Interviewer: What is the target?

Designer: A DUF1036 domain-containing protein from Actinomycetes, possibly just one domain of it. The binder is a nanobody of 125 residues.

Interviewer: These are the sequences.

Target: MGLYFQNSTSGTVWVAYAYSNSDCSSEGDPWSKKGWFQVAPSTEVKVRSGPVNGAKYFFFAENQDRSRSWSGEFTTQLPDRAFDWCWTTGSSDSRLLGMRKIIAPVTSIDHTINLT

Starting nanobody: EVQLLESGGGLVQPGGSLRLSCAASGRTFGIRHMGWFRQAPGKGREFVATISLSVGATYYGDSVKGRFTISRDNSKNTAYLQMNSLRAEDTAVYYCAALDGGSGTLRSPDTFNYWGQGTQVTVSS

Co-folded model of the target and the binder:
């Protein structure tokens, strides 16, 4: 059970994702963001354990040289280092990047994002 | 627990074809990937092919790409390896493998949780 990223490209991809976290409500937004997960070619990485039925997540991913990205409309600050922050947290060394929304099917206990 | 049973091995001439089957039984609902590895005498296990059960992606070892095709039938919990244009260097014991969770490269035998007993493939004139 969990949220998985599978890399079907020929190069390494780095992933950040966001998940619901009520501990972040005092910061004005009940979401956390976490990264970076290294996903080598032909590799699957579990970024979150447990059932994901009907849950919402967000993600941003980019290849090693940043020539390609998997992005969306939900912008947040993401640093060039490991992090596990509330959604509204930022830093002077962050980029403002757009995350893509994921909605896991209500019928499935796990969900896979295939990076192609 | 998951048990894997390979079949379809045998003796074949160079240029010939074989189709291997791997039937999975037991608690198969958690399996995320199935694959094939092979071991020739005096060598380690070599990656042959993997199929992702969730997204359908397939991966092949460089030595078999273009000649072998991995597939599966979910209704039978069975994975298949169609081996065409066989060569003497394809001679090996072929092992089915399955992964039911975790993270890892799909090309490494260390990633896989379950293994079959193997089926011999011999390519000789």
């Amino acid at each position: 059970m969990g949220l998985y990223f599978q890399n079907s490209t020929s190069g390494t991809v780095w992933v950040a994702y966001a998940y619901s976290n009520s501990d972040c409500s005092s910061e004005g937004d009940p979401w956390s963001k976490k990264g970076w997960f290294q996903v080598a070619p032909s590799t699957e990485v579990k970024v979150r354990s447990g059932p994901v039925n009907g849950a919402k997540y967000f993600f941003f991913a980019e290849n090693q040289d940043r020539s390609r990205s998997w992005s969306g409309e939900f912008t947040t600050q993401l640093p060039d280092r490991a992090f596990d922050w509330c959604w509204t947290t930022g830093s002077s060394d962050s980029r403002l990047l757009g995350m893509r929304k994921i909605i896991a099917p209500v019928t499935s206990i796990d969900h896979t994002i295939n990076l192609t | 627990e998951v048990q894997l049973l390979e079949s379809g091995g045998g003796l074949v001439q160079p240029g010939g074809s074989l189709r291997l089957s791997c039937a999975a039984s037991g608690r198969t609902f958690g399996i995320r990937h199935m694959g094939w590895f092979r071991q020739a005498p005096g060598k380690g296990r070599e990656f042959v092919a993997t199929i992702s059960l969730s997204v359908g992606a397939t991966y092949y070892g460089d030595s078999v790409k273009g000649r072998f095709t991995i597939s599966r039938d979910n209704s039978k919990n069975t994975a298949y390896l169609q081996m065409n244009s066989l060569r003497a260097e394809d001679t090996a014991v072929y092992y089915c493998a399955a992964l039911d969770g975790g993270s890892g490269t799909l090309r490494s035998p260390d990633t896989f949780n379950y293994w079959g007993q193997g089926t011999q493939v011999t390519v000789s004139s």

Where is the site?

Designer: Mostly on strands, around the target's Y4 to S8, S42 to K46, D110, T112 and N114. Numbering runs sequentially along each chain, not by an antibody scheme. Every structure and binding effect here is computed, not measured.

Interviewer: The first trial is L106F, in the nanobody's CDR3. The leucine rests against target Q6 and S42, with a backbone hydrogen bond to S42. Is the variant worse at binding?

Designer: No, it is predicted to be about equivalent, and we keep leucine. The ring preserves those contacts and reaches target T43 and E44, but the nanobody's H33 stops packing against E44. Gain and loss may cancel.

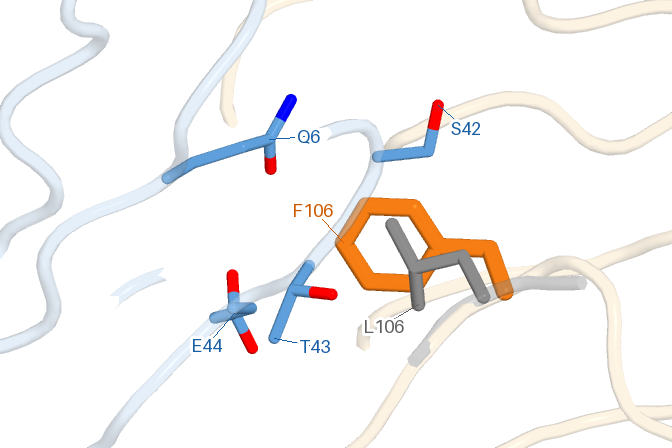
L106F beside target Q6, S42, T43 and E44, with the old side chain gray, the new one orange and target residues blue. Here and below, any dashes link polar atoms that lie close in one sampled model; only those that persist from model to model count as bonds in the text.

Interviewer: In CDR2, V55 lies against target T112 and N114. Would you expect V55T to destabilise the complex?

Designer: No, the complex is likely stabilised, making this the best design so far. Threonine keeps valine's branched shape and packing, and adds a hydrogen bond to target Q6. The nanobody's Y59 gives up its own bond to Q6, while L106 gains contact with target T43. A hydroxyl probably suits this polar patch better than a methyl.

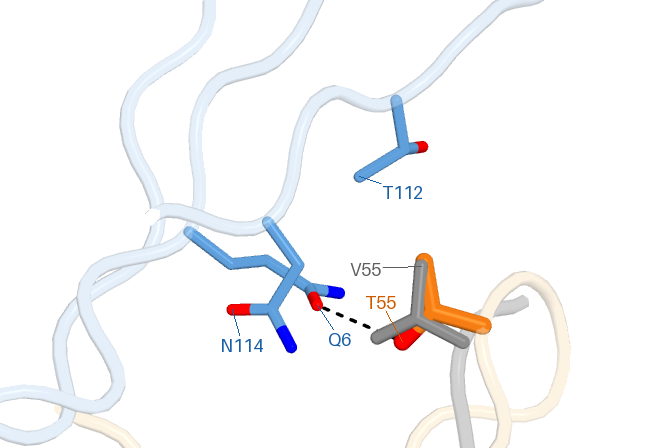
V55T with target Q6, T112 and N114.

Interviewer: T105, in CDR3, hydrogen-bonds to the backbone of target S42. How does T105N look for binding?

Designer: Poor; predicted binding deteriorates, so threonine stays. Asparagine only grazes target S42 and T43, and the neighbouring L106 loses its contact with T43. The missing hydrogen bond is a plausible cost.

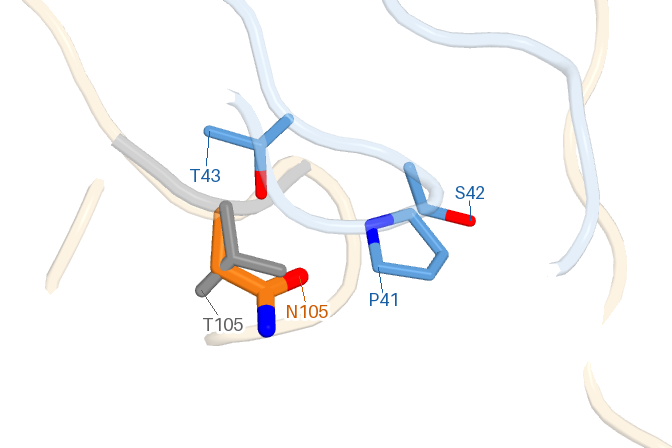
T105N near target P41, S42 and T43.

Interviewer: R32W/T105V changes that threonine along with R32 in CDR1. The arginine forms salt bridges with target E44 and D110, hydrogen-bonds to T112 and leans on Y4. Is this variant worse?

Designer: Yes, it is predicted to be far worse, with no reliable binding pose, and is dropped. Tryptophan cannot supply the positive charge, and valine lacks the hydroxyl. Either loss could matter.

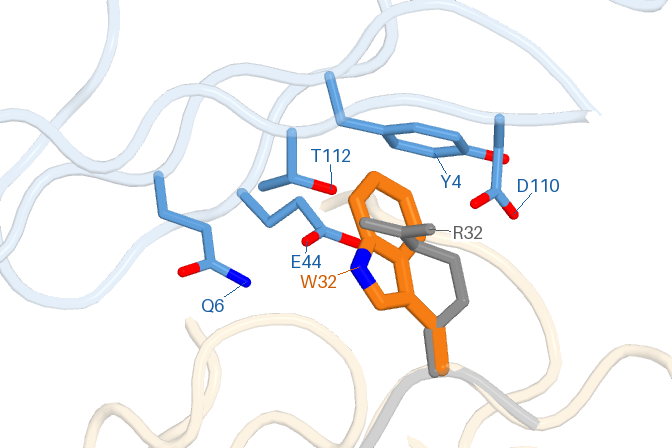
R32W, laid onto the earlier design's pose, with target Y4, Q6, E44, D110 and T112.

Interviewer: S103, in CDR3, hydrogen-bonds to the backbone of target K46. Would you expect S103Y to destabilise the complex?

Designer: Yes, likely severely, so we keep serine. The variant cannot be placed on the target with confidence. A large ring may be unable to fit where serine reaches the strand's backbone.

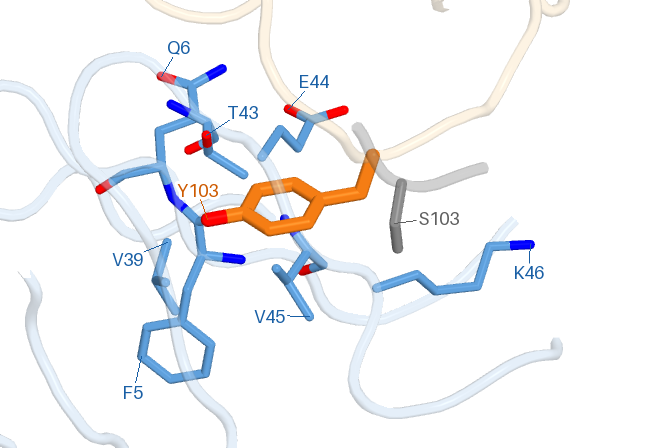
S103Y, laid onto the earlier design's pose, with target residues including E44, V45 and K46.

Interviewer: Its neighbour G104 bonds backbone to backbone with target E44. How does G104L look?

Designer: Very poor; predicted binding deteriorates sharply, no dependable pose emerges, and glycine stays. Glycine permits close approach and unusual backbone angles, and this pairing may need one or both.

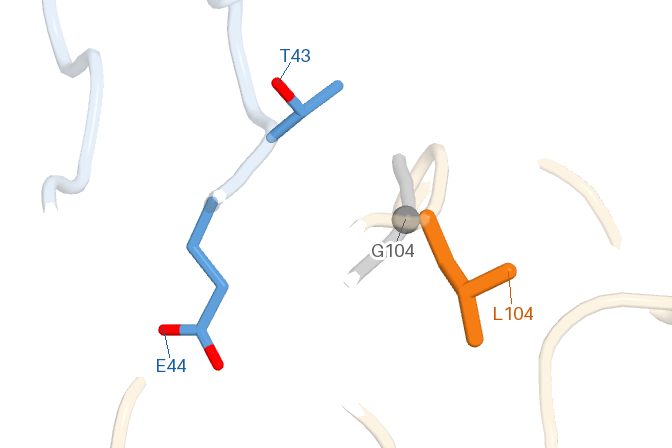
G104L with target T43 and E44.

Interviewer: Next is G30S/S103N/T105N. G30, in CDR1, has no lasting target contact, while S103 and T105 bond to the target backbone at K46 and S42. Is this worse than the best design so far?

Designer: Yes, it is predicted to be worse and is set aside. S30 makes no steady contact either. N103 keeps the bond to target K46 and adds packing against V45, but N105 again loses the S42 bond, and L106 loses target T43. That resembles T105N alone, though the other substitutions may contribute.

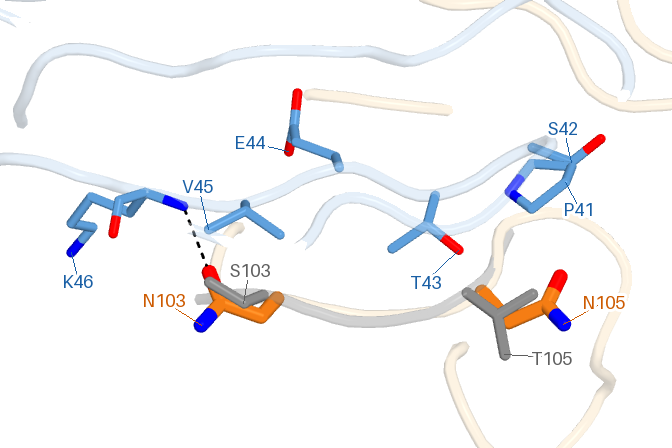
S103N/T105N along target P41 to K46.

Interviewer: Would you expect S103N alone, replacing the serine that bonds to target K46, to destabilise the complex?

Designer: Yes, the complex is likely destabilised, so serine remains. Asparagine holds that bond and touches target V45, but the nanobody's S54 loses a hydrogen bond to target T112, and L106 loses T43. Accommodating it may shift the nanobody a little.

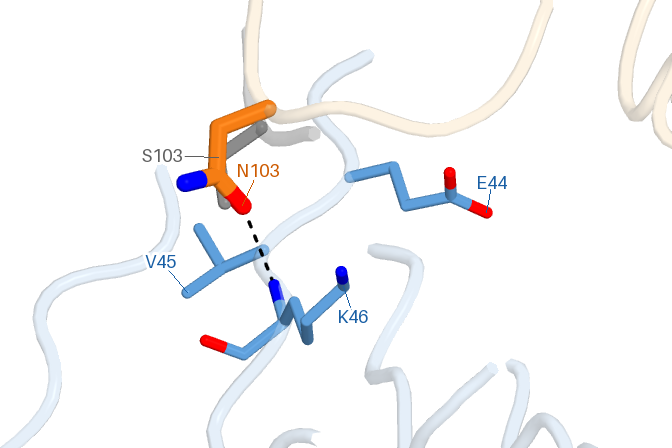
S103N with target E44, V45 and K46.

Interviewer: L99, in CDR3, has no steady target contact, and T105 still bonds to target S42. How does L99W/T105N look?

Designer: Very promising: predicted binding improves greatly, and this becomes the best design so far. W99 packs against target E44 and N105 against T43. The backbone of the nanobody's G102 gains hydrogen bonds to target E44 and K46, although Y59 stops packing against target S8 and L106 against T43. Since T105N alone did worse, I suspect the tryptophan, perhaps seating the loop against the strand. It has no trial alone, though, and the pair may cooperate.

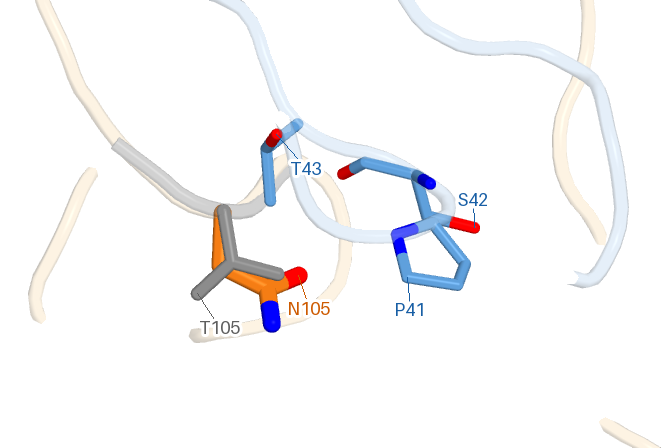
T105N from the L99W/T105N variant, with target P41, S42 and T43.

Interviewer: Now S54R/D100E/S103N. S54, in CDR2, only brushes target Q6 and T112 at this point. D100, in CDR3, has no steady contact, and S103 bonds to target K46. Is the variant worse?

Designer: No, it is predicted to be better, and all three carry forward. R54 forms a salt bridge with target D110, E100 makes no steady contact, and N103 keeps the K46 bond while touching V45. The new charge pairing is an appealing explanation, particularly as S103N hurt on an earlier design, but nothing isolates it.

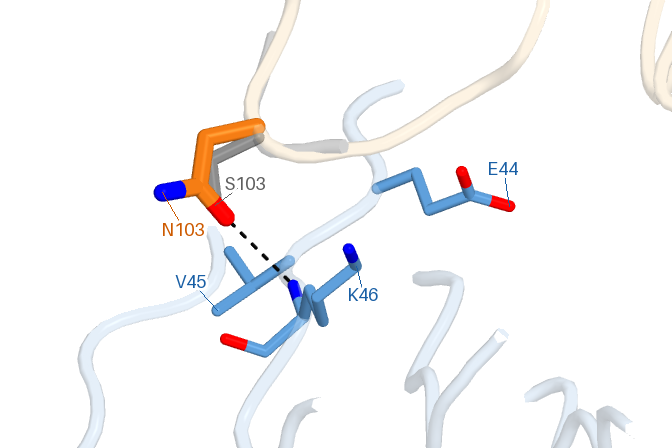
S103N from the S54R/D100E/S103N variant, with target E44, V45 and K46.

Interviewer: N103 now engages target V45 and K46, and G104 pairs with the backbone of E44. Would you expect N103M/G104K to destabilise the complex?

Designer: Yes, likely badly; no trustworthy pose is found, and both are discarded. Methionine lacks asparagine's hydrogen-bonding amide, and lysine puts a side chain where leucine also fared poorly. Losing glycine could be enough, but the effects cannot be separated.

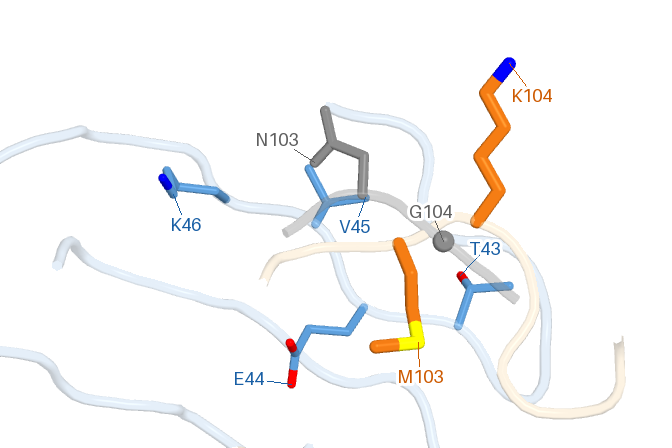
N103M/G104K with target T43 to K46.

Interviewer: F29, in CDR1, makes no consistent contact with the target. How does F29L look?

Designer: Unremarkable, with predicted binding about unchanged, so phenylalanine stays. Leucine makes no consistent contact either, which probably explains why the exchange matters little.

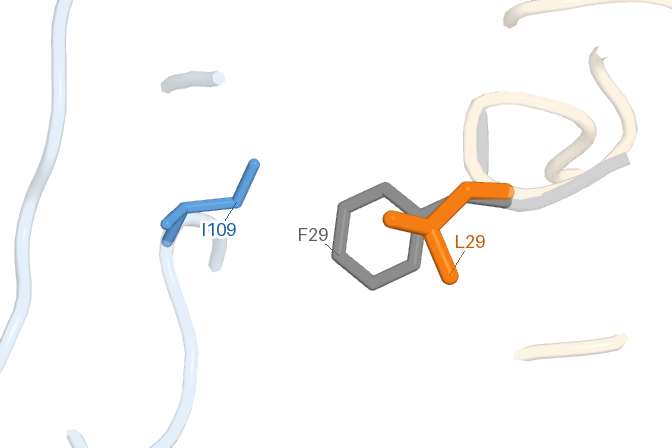
F29L with target I109.

Interviewer: Take G101L/N103R/L106M, all in CDR3. G101 skims target Y4 and E44, N103 engages V45 and K46, and L106 packs and bonds at S42. Is this variant worse?

Designer: Yes, far worse in the prediction, and it is not kept. M106 retains the S42 contacts and adds target Q6, T43 and E44, and the nanobody's Y59 regains packing against target S8. But L101 hardly meets E44, R103 touches V45 without bonding to K46, and G102 loses its bond to E44. Those hydrogen bonds may outweigh the extra packing, though no single substitution can be blamed.

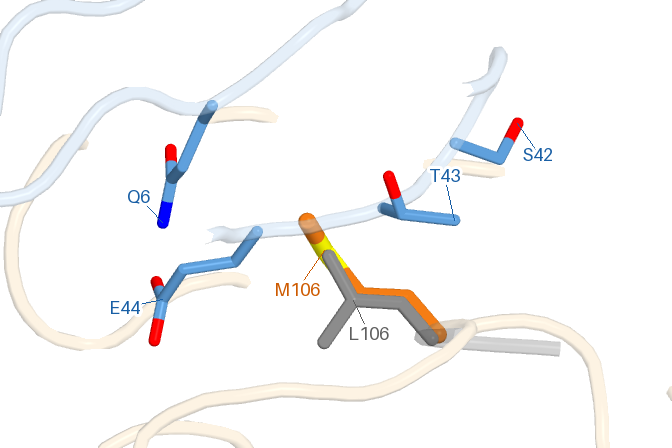
L106M from the G101L/N103R/L106M variant, with target Q6, S42, T43 and E44.

Interviewer: S52, in CDR2, hydrogen-bonds to target Q6, and N103 to the backbone of K46. Would you expect S52Q/N103E to destabilise the complex?

Designer: Yes, likely by a lot. There is no convincing pose, so neither is kept. Glutamine may be too long for serine's place, while glutamate cannot donate a hydrogen bond and brings negative charge near target E44. Either could be responsible.

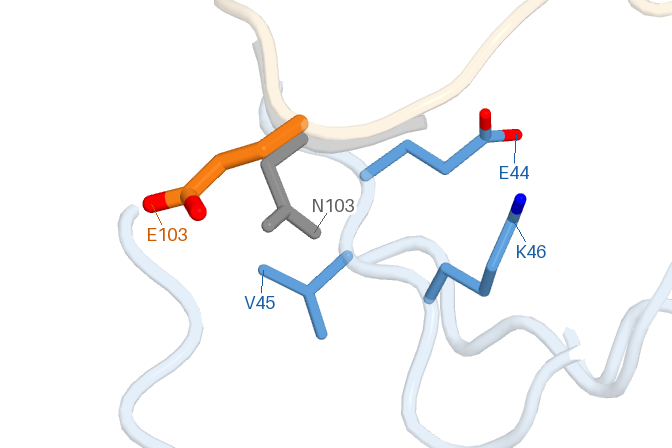
N103E from the S52Q/N103E variant, with target E44, V45 and K46.

Interviewer: How does F29I/R32M/L106Q look? F29 has no steady contact, R32 engages target Y4, E44, D110 and T112, and L106 sits against S42.

Designer: Very poor; predicted binding falls steeply, the pose is uncertain, and the variant is dropped. Methionine cannot make arginine's salt bridges, which is my main suspicion, but the other substitutions could contribute.

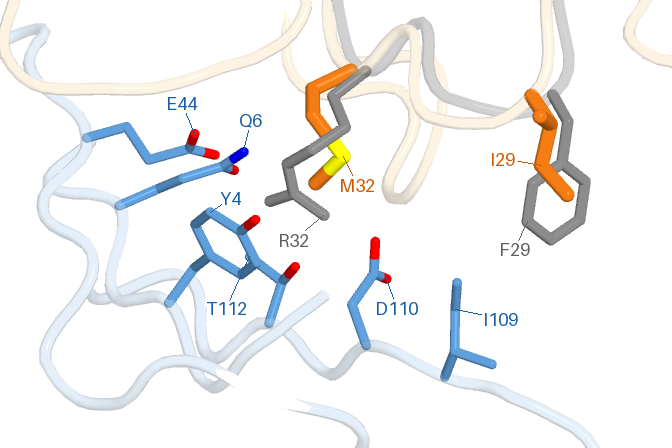
R32M/F29I, laid onto the earlier design's pose, with target Y4, Q6, E44, I109, D110 and T112.

Interviewer: Which design is best overall?

Designer: The one carrying S54R/V55T/L99W/D100E/S103N/T105N. It is predicted to bind far better than the start, with a confidently modelled interface.

Final nanobody: EVQLLESGGGLVQPGGSLRLSCAASGRTFGIRHMGWFRQAPGKGREFVATISLRTGATYYGDSVKGRFTISRDNSKNTAYLQMNSLRAEDTAVYYCAAWEGGNGNLRSPDTFNYWGQGTQVTVSS

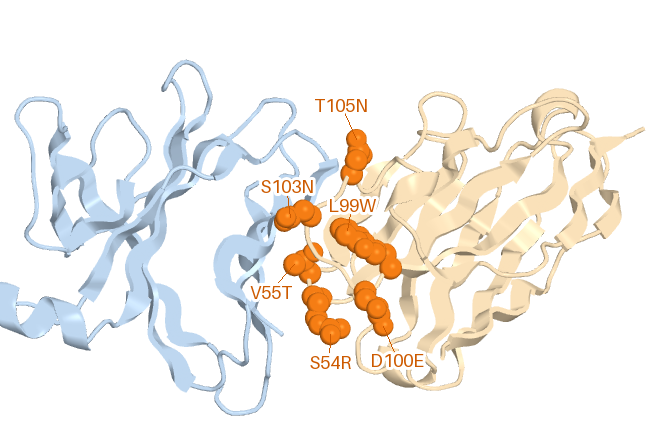
The final complex, with the target pale blue, the nanobody pale orange and side chains that differ from the start as orange spheres.

Interviewer: So what does this target want from a binder?

Designer: The predictions favor a CDR3 that hydrogen-bonds along the target strand from S42 to K46, using the backbone of G102, G104 and L106, a compact polar residue at 103, and R107. They favor tryptophan at 99 against target E44, at least together with N105.

Elsewhere, they favor positive charge facing the target's acids, with R32 reaching E44 and D110, and R54 reaching D110. Small hydroxyl side chains at binder positions 52 and 55 suit target Q6, while the nanobody's H33 and Y59 bond to target E44 and S8.

They argue against replacing G104 or putting tyrosine at 103. They also counsel caution over long side chains at 103 or removing R32, though that evidence comes from combined substitutions. Extra packing at 106 brings no predicted gain by itself, and asparagine at 103 or 105 appears in improved designs only alongside other changes.